A minibinder against a DUF86 domain-containing protein

The target is a DUF86 domain-containing protein from Thermoanaerobacterales.

Target sequence: MIDIAFHISSKAFNKAPVDGRDAFTTLAQNGVLKEENLLTYLKMIAFRNKIVHGYQSIEDEKILEIAKNNISDFNNFINEILTFINN

Starting binder sequence: SREVRIMLQLIDFLGDVSLDAAEMVVKYGGSSKEILKEMFIEIVLKHFKKLGVSDKELKEFKKKAEKLFAEGEVEKIVQLINKFALKKIEKNN

The two are predicted to dock like this:
Amino acid sequence: MIDIAFHISSKAFNKAPVDGRDAFTTLAQNGVLKEENLLTYLKMIAFRNKIVHGYQSIEDEKILEIAKNNISDFNNFINEILTFINN
Amino acid sequence: SREVRIMLQLIDFLGDVSLDAAEMVVKYGGSSKEILKEMFIEIVLKHFKKLGVSDKELKEFKKKAEKLFAEGEVEKIVQLINKFALKKIEKNN
């Protein structure tokens, strides 16, 4: 599974290696993501990792609520990527 | 519960697509729009294959996504991604 903590090389926006959190920051700095949404997207990755790997200690009703919000955040992110791609 | 398993699997899928798409745009965001659209569709198809989506449905998704890109209907592409993923995830559980 690809996680947010990885090094990438960017020829289009950034020549230095970046981790996954730096990828979102780089996208926001280049106008692909709205700056106002950057913190939400960083949190969505953290929530996904917690939920997928450690949900056993959380009640079903709470998990479903968190999951619905997390899905919404991922869909908003994908919509911003697609808006960039189709611009 | 089944409901929890389904939603967590959808999150896992959407997260994987999102991370691959972020990496793609960081690496190749200066490429032509046509190349970026093709790369994005391939990212989604890759993760649909991991879910076990059939070759027939992969072709159907690709054709529909290409049409929606041409029409500028990006919100409908997001809906299509969720629809295909959720359909298969529900069937698997």
């Amino acid at each position: 599974m690809i996680d947010i903590a990885f090094h990438i090389s960017s020829k289009a926006f950034n020549k230095a290696p970046v981790d996954g959190r730096d990828a979102f920051t780089t996208l926001a700095q280049n106008g692909v993501l709205k700056e106002e949404n950057l913190l939400t997207y960083l949190k969505m990755i953290a929530f996904r990792n917690k939920i997928v790997h450690g949900y056993q200690s959380i009640e079903d009703e709470k998990i479903l609520e968190i999951a619905k919000n997390n899905i919404s955040d991922f869909n908003n992110f994908i919509n911003e990527i697609l808006t960039f791609i189709n611009n | 519960s089944r409901e929890v398993r389904i939603m967590l699997q959808l999150i896992d899928f959407l997260g994987d697509v999102s991370l691959d798409a972020a990496e793609m745009v960081v690496k190749y965001g200066g490429s032509s729009k046509e190349i970026l659209k093709e790369m994005f569709i391939e990212i989604v198809l890759k993760h649909f294959k991991k879910l076990g989506v059939s070759d027939k449905e992969l072709k159907e998704f690709k054709k529909k996504a290409e049409k929606l890109f041409a029409e500028g209907e990006v919100e409908k592409i997001v809906q299509l991604i969720n629809k295909f993923a959720l359909k298969k995830i529900e069937k698997n559980n």

All structures and binding effects described here are computed predictions, not measurements.

The first variant makes the binder replacement M7->F and is predicted to bind about as well as the starting design, which remains the current lead. In helix 1, methionine rests against target L64, A67, K68 and I71. Phenylalanine touches all of these except A67, so the ring appears to fit without offering more than the flexible chain.

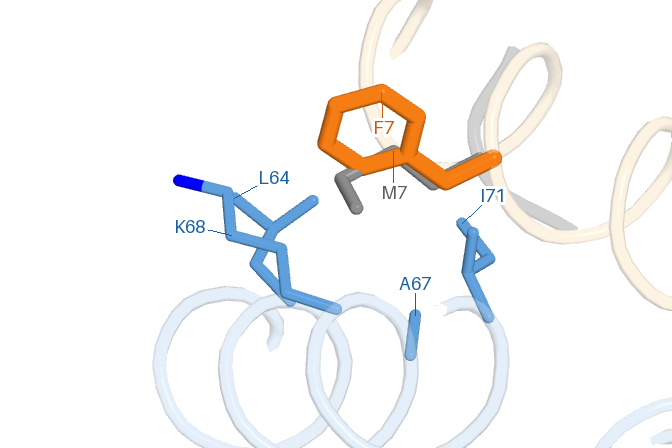
Binder M7->F, with the old side chain in gray, the new one in orange, and target L64, A67, K68 and I71 in blue. Each close-up shows one of several predicted models, with close polar atoms joined by dashes; the text goes by what most predictions agree on, which may be fewer bonds.

Pairing G29->W, in a loop, with F69->M, in helix 3, leaves predicted binding about the same. Tryptophan reaches target N30, V32 and F84, where glycine offered almost no contact. Methionine keeps target L82 but gives up phenylalanine's contacts with I85 and N86, including a backbone hydrogen bond. A gain may offset a loss, or neither may matter much.

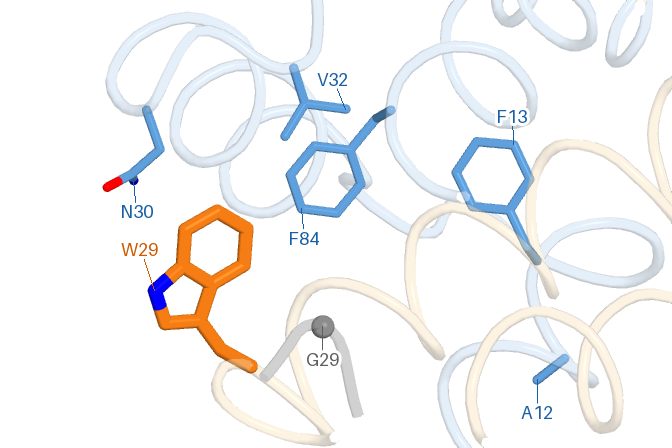
Binder G29->W with target A12, F13, N30, V32 and F84.

With V26->Q in helix 1, the design is predicted to bind much as before. Valine lies against target A23, T26 and L27, and glutamine retains A23 and T26. Its methylene groups may supply enough nonpolar surface to stand in for valine.

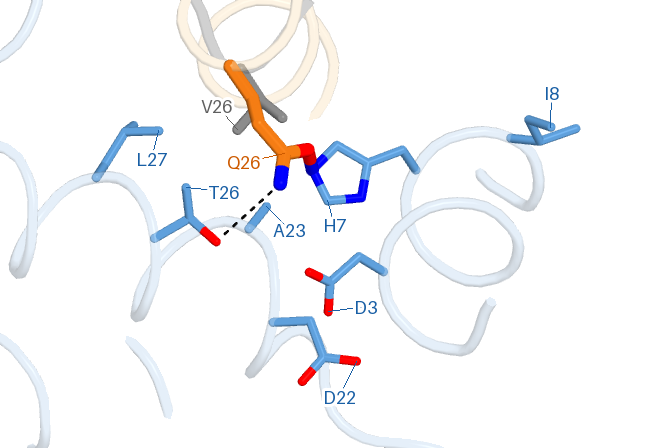
Binder V26->Q among target residues including A23, T26 and L27.

The variant carrying L10->M and S18->L, both in helix 1, is predicted to bind worse and is set aside. Methionine only grazes target I71, on which leucine sat. At position 18, leucine keeps serine's contacts with target F74 and F77 and adds I78, while target I81 trades binder V25 for A21. The cost could come from looser packing at 10 or crowding at 18, since neither is tested alone.

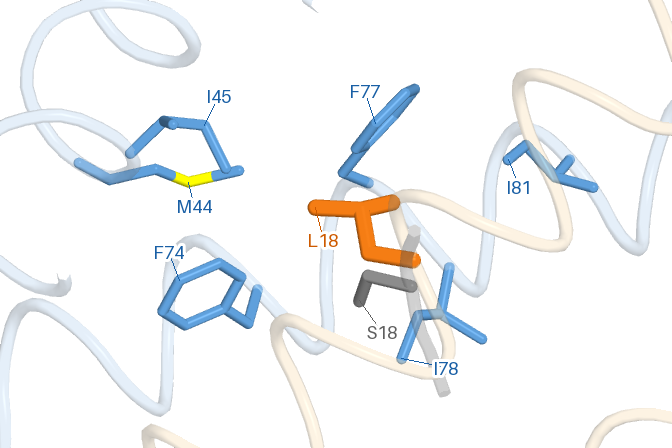
Binder S18->L with target F74, F77, I78 and I81.

E23->L, in helix 1, makes no clear difference to predicted binding. Glutamate leans on target F6, whereas leucine hardly reaches that ring. A more hydrophobic side chain probably earns little unless it is actually buried against its partner.

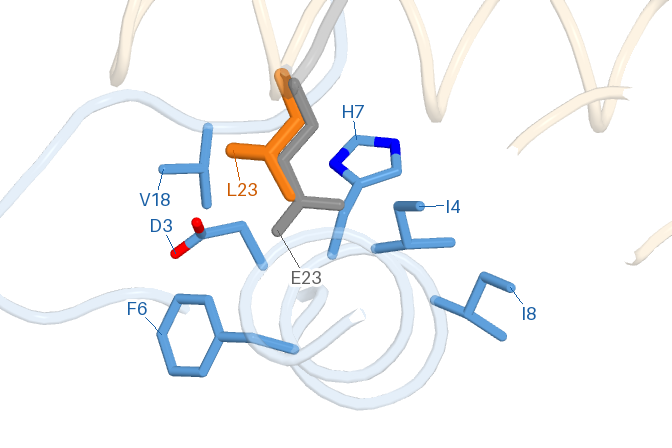
Binder E23->L with target I4, F6, H7 and V18.

A variant with E3->H in helix 1 and F69->Y in helix 3 is predicted to bind on a par with the current lead. Histidine takes over glutamate's contact with target L64. Tyrosine hydrogen-bonds to the backbone of target I85 but leaves L82, and binder K37 loses its hold on target I85 and N86. The variant thus exchanges old hydrogen bonds for a new one, with no evident profit.

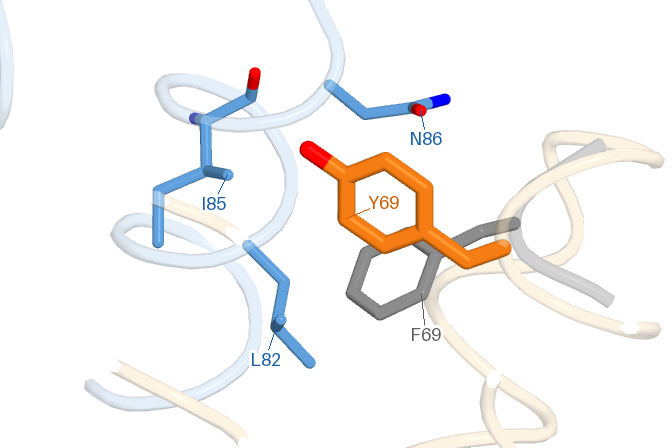
Binder F69->Y beside target L82, I85 and N86.

When E3->W is combined with K37->S in helix 2, predicted binding holds steady. Tryptophan largely loses glutamate's contact with target L64. The short serine forfeits lysine's packing against target I85 and N86, along with its hydrogen bond to N86. Tolerance of these losses suggests that neither original side chain contributes much.

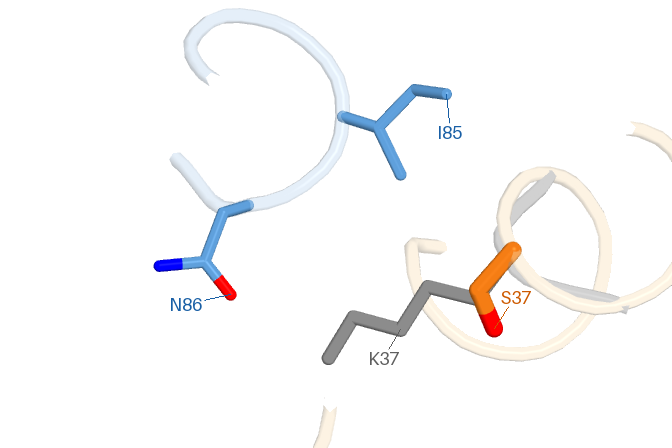
Binder K37->S with target I85 and N86.

L36->M in helix 2 and F69->K in helix 3 together give a design predicted to bind comparably to the current lead. Methionine extends leucine's contact from target I85 to F84, and binder K33 also settles against these residues. Lysine at 69, however, only brushes target N86. The aromatic ring there seems dispensable, at least when other contacts form nearby.

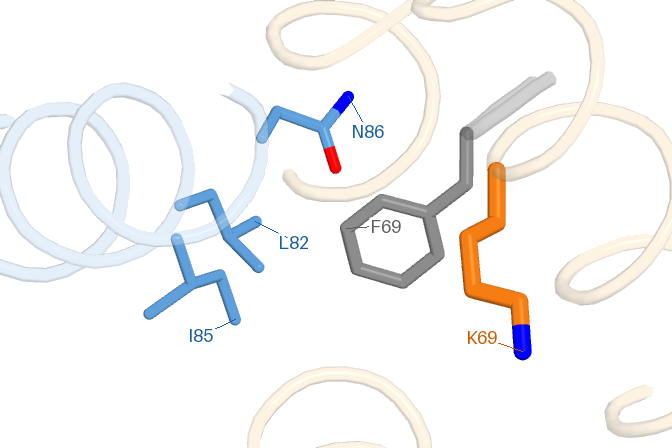
Binder F69->K with target L82, I85 and N86.

On its own, L36->F is predicted to bind neither better nor worse. Like methionine, phenylalanine covers target F84 as well as I85, but binder M24 and K37 lose their packing against I85. The larger residue may simply claim surface that its neighbours already buried.

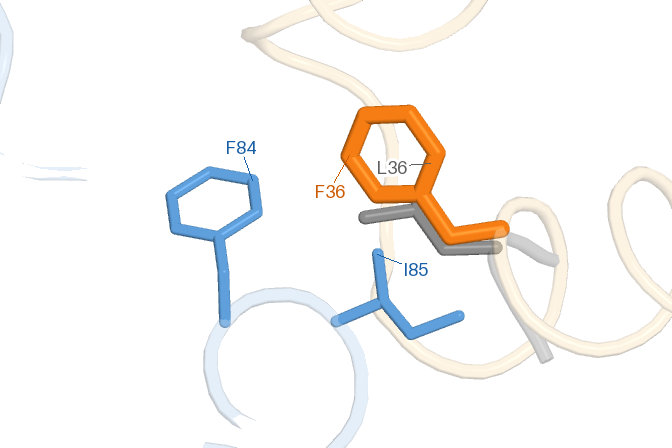
Binder L36->F beside target F84 and I85.

The replacements K33->M in helix 2 and E75->Y in helix 4 leave predicted binding essentially unchanged, so the starting design is still the current lead. Lysine's hydrogen bond to the backbone of target N87 gives way to methionine resting on target N86. Tyrosine, like the glutamate before it, scarcely meets target N79, so its ring adds little to the interface.

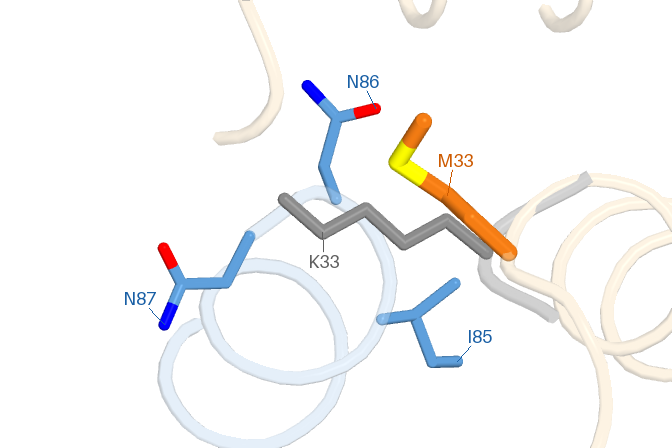
Binder K33->M with target I85, N86 and N87.

The variant with D12->V in helix 1 and V74->L in helix 4 is predicted to bind better and becomes the current lead, carrying both replacements forward. Aspartate made a salt bridge and a backbone hydrogen bond with target R48, whereas valine sits against target I51 and V52. Nearby, binder L8 gains target I63, binder I11 gains target I51, and binder L19 gains target R48. At position 74, leucine adds target T83 to the existing contacts with L82 and N86.

Hydrogen bonds from binder S1, K33 and F69 are lost as well, so the overall trade is of polar links for packing. This plausibly pays because exposed polar groups are already well served by water, while nonpolar surfaces benefit from burial. Neither replacement can be given the credit alone.

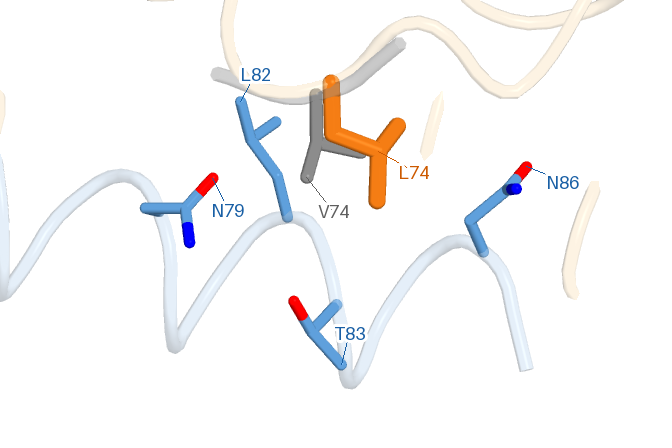
Binder V74->L with target N79, L82, T83 and N86.

Adding E23->V in helix 1 and G30->S in a loop yields a variant predicted to bind about as well as the current lead. Glutamate and valine alike only skim target A23, and neither glycine nor serine at 30 has a lasting target partner. Both positions appear too peripheral for these changes to matter.

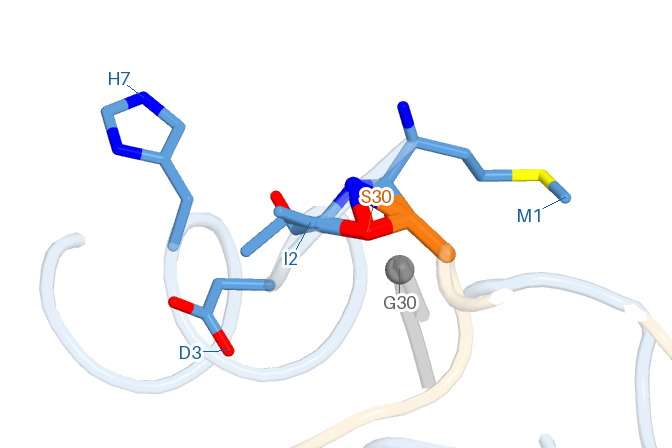
Binder G30->S with target M1, I2, D3 and H7.

E3->F has no appreciable effect on predicted binding. Phenylalanine lies on target L64 just as glutamate does, while binder I11 gains target F74 and binder M7 loses target A67. Together with the histidine and tryptophan variants, this suggests that a ring at the start of helix 1 brings no advantage.

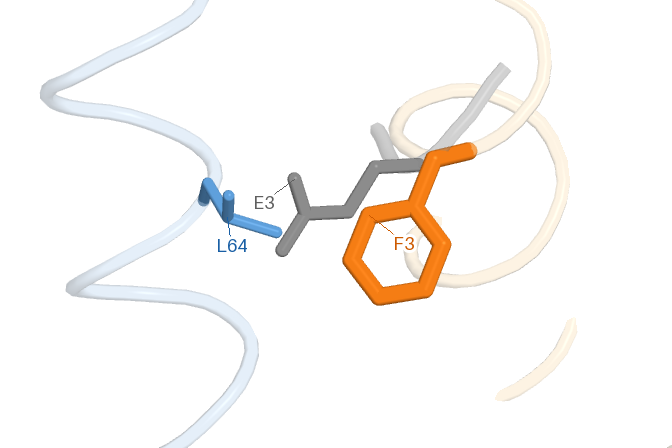
Binder E3->F beside target L64.

With E3->K and L74->F, the design is again predicted to bind much like the current lead. Lysine reverses the charge at position 3 and mostly withdraws from target L64. Phenylalanine meets the same target residues as leucine, namely L82, T83 and N86, so its extra bulk finds no new partner.

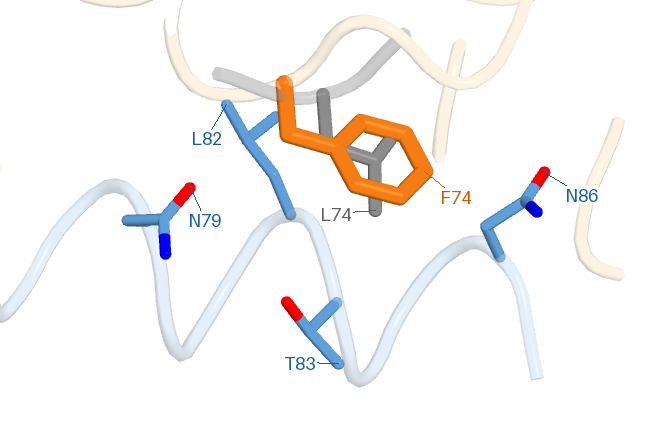
Binder L74->F with target N79, L82, T83 and N86.

The combination of E23->R and L74->A also leaves predicted binding level, and the current lead stands. Arginine reaches target F6, which glutamate does not engage in this lead, while alanine retains only target L82. Unless the arginine compensates for a loss, the reach of position 74 to target T83 and N86 seems to count for little.

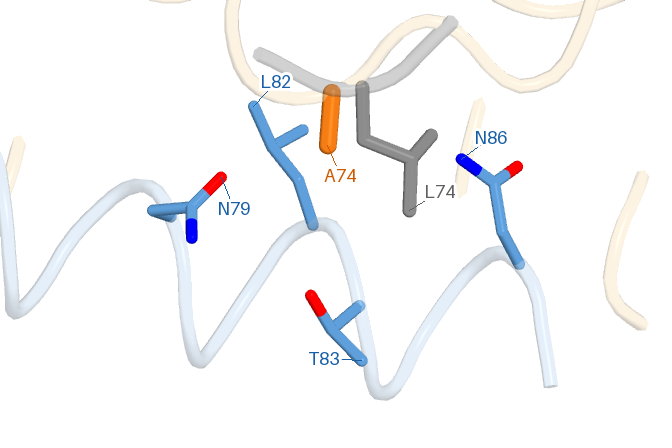
Binder L74->A with target N79, L82, T83 and N86.

The single replacement L8->E, in helix 1, is predicted to bind better and joins V12 and L74 in the current lead. Leucine touched target I51 and I63. Glutamate gives up I63, stays against I51 and hydrogen-bonds to target Y55, and binder S1 regains its hydrogen bond to target D60. Glutamate probably suits this mixed surface because its methylene groups can cover the isoleucine while its carboxylate accepts a bond from the tyrosine hydroxyl. The S1 bond is a less likely explanation, since it also returned in the two preceding variants without benefit.

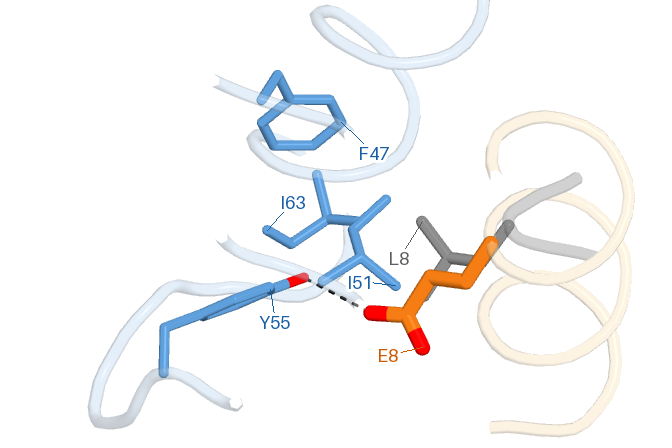
Binder L8->E with target F47, I51, Y55 and I63.

A variant bearing I11->W and D16->Q, both in helix 1, is predicted to bind far worse and is not kept. Isoleucine nestles among target R48, I51, A67, N70, I71 and F74. Tryptophan leaves R48 and reaches target F47 and I66, but binder M7 comes away from target A67 and I71, and binder V12 from target V52. Meanwhile, neutral glutamine loses aspartate's salt bridge to target R48. The large ring may disturb a close fit, the lost charge pair may be important, or both. The new contacts evidently do not make up the difference.

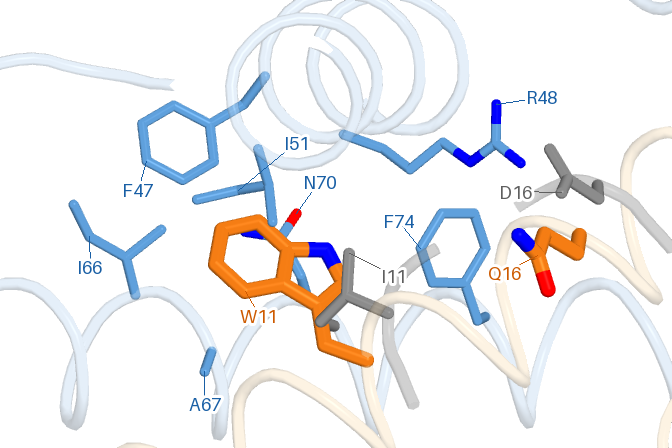
Binder I11->W and D16->Q with target F47, R48, I51, I66, A67, N70 and F74.

L36->K, in helix 2, is predicted to bind about equally well, and the current lead keeps its leucine. Lysine preserves the contact with target I85, and binder F40 picks up target I81. As methionine and phenylalanine are also tolerated, this position may need only a stretch of hydrocarbon, which the stem of lysine provides.

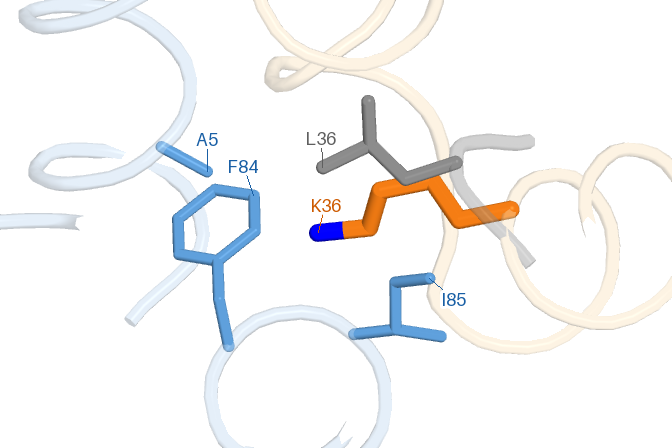
Binder L36->K with target A5, F84 and I85.

The best design overall carries L8->E, D12->V and V74->L. It is predicted to bind far better than the starting design, and its interface is modelled with confidence.

Final binder sequence: SREVRIMEQLIVFLGDVSLDAAEMVVKYGGSSKEILKEMFIEIVLKHFKKLGVSDKELKEFKKKAEKLFAEGELEKIVQLINKFALKKIEKNN

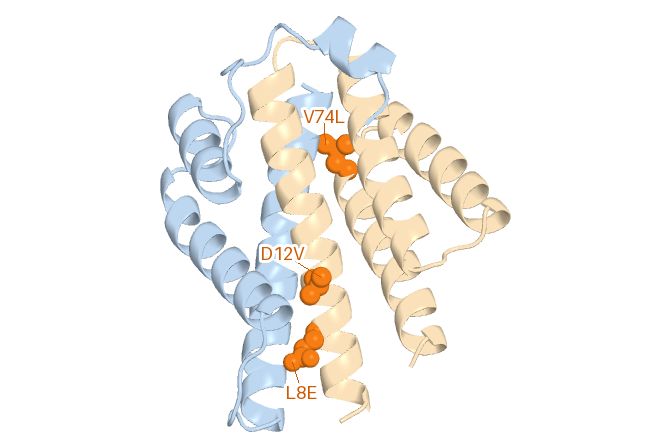
The whole final complex, with the target in pale blue, the binder in pale orange, and side chains that differ from the start as orange spheres.

The predictions favor a binder whose first helix lays a largely nonpolar face along the target. Binder V4, M7, L10, I11 and L14 cover the target surface from I63 to F74, and binder L19, A22, V25 and V26 continue that face. Binder F40, L74, I77 and V78 add a second patch around target I78 and L82. Many of these positions are never varied, so their importance is inferred from the modelled contacts.

Around target R48, I51, V52 and Y55, the favored arrangement matches each group in kind. It has glutamate at binder position 8 for the tyrosine hydroxyl, compact branched side chains at 11 and 12 for the nonpolar surface, and aspartate at 16 for the arginine. Binder positions 3, 23, 36, 69 and 74 appear to accept varied side chains, and aromatic replacements at the margins bring no predicted gain. The changes to avoid, each seen only as a pair, lie along helix 1: methionine at 10 with leucine in place of the small serine at 18, and above all a bulky ring at 11 with loss of the negative charge at 16.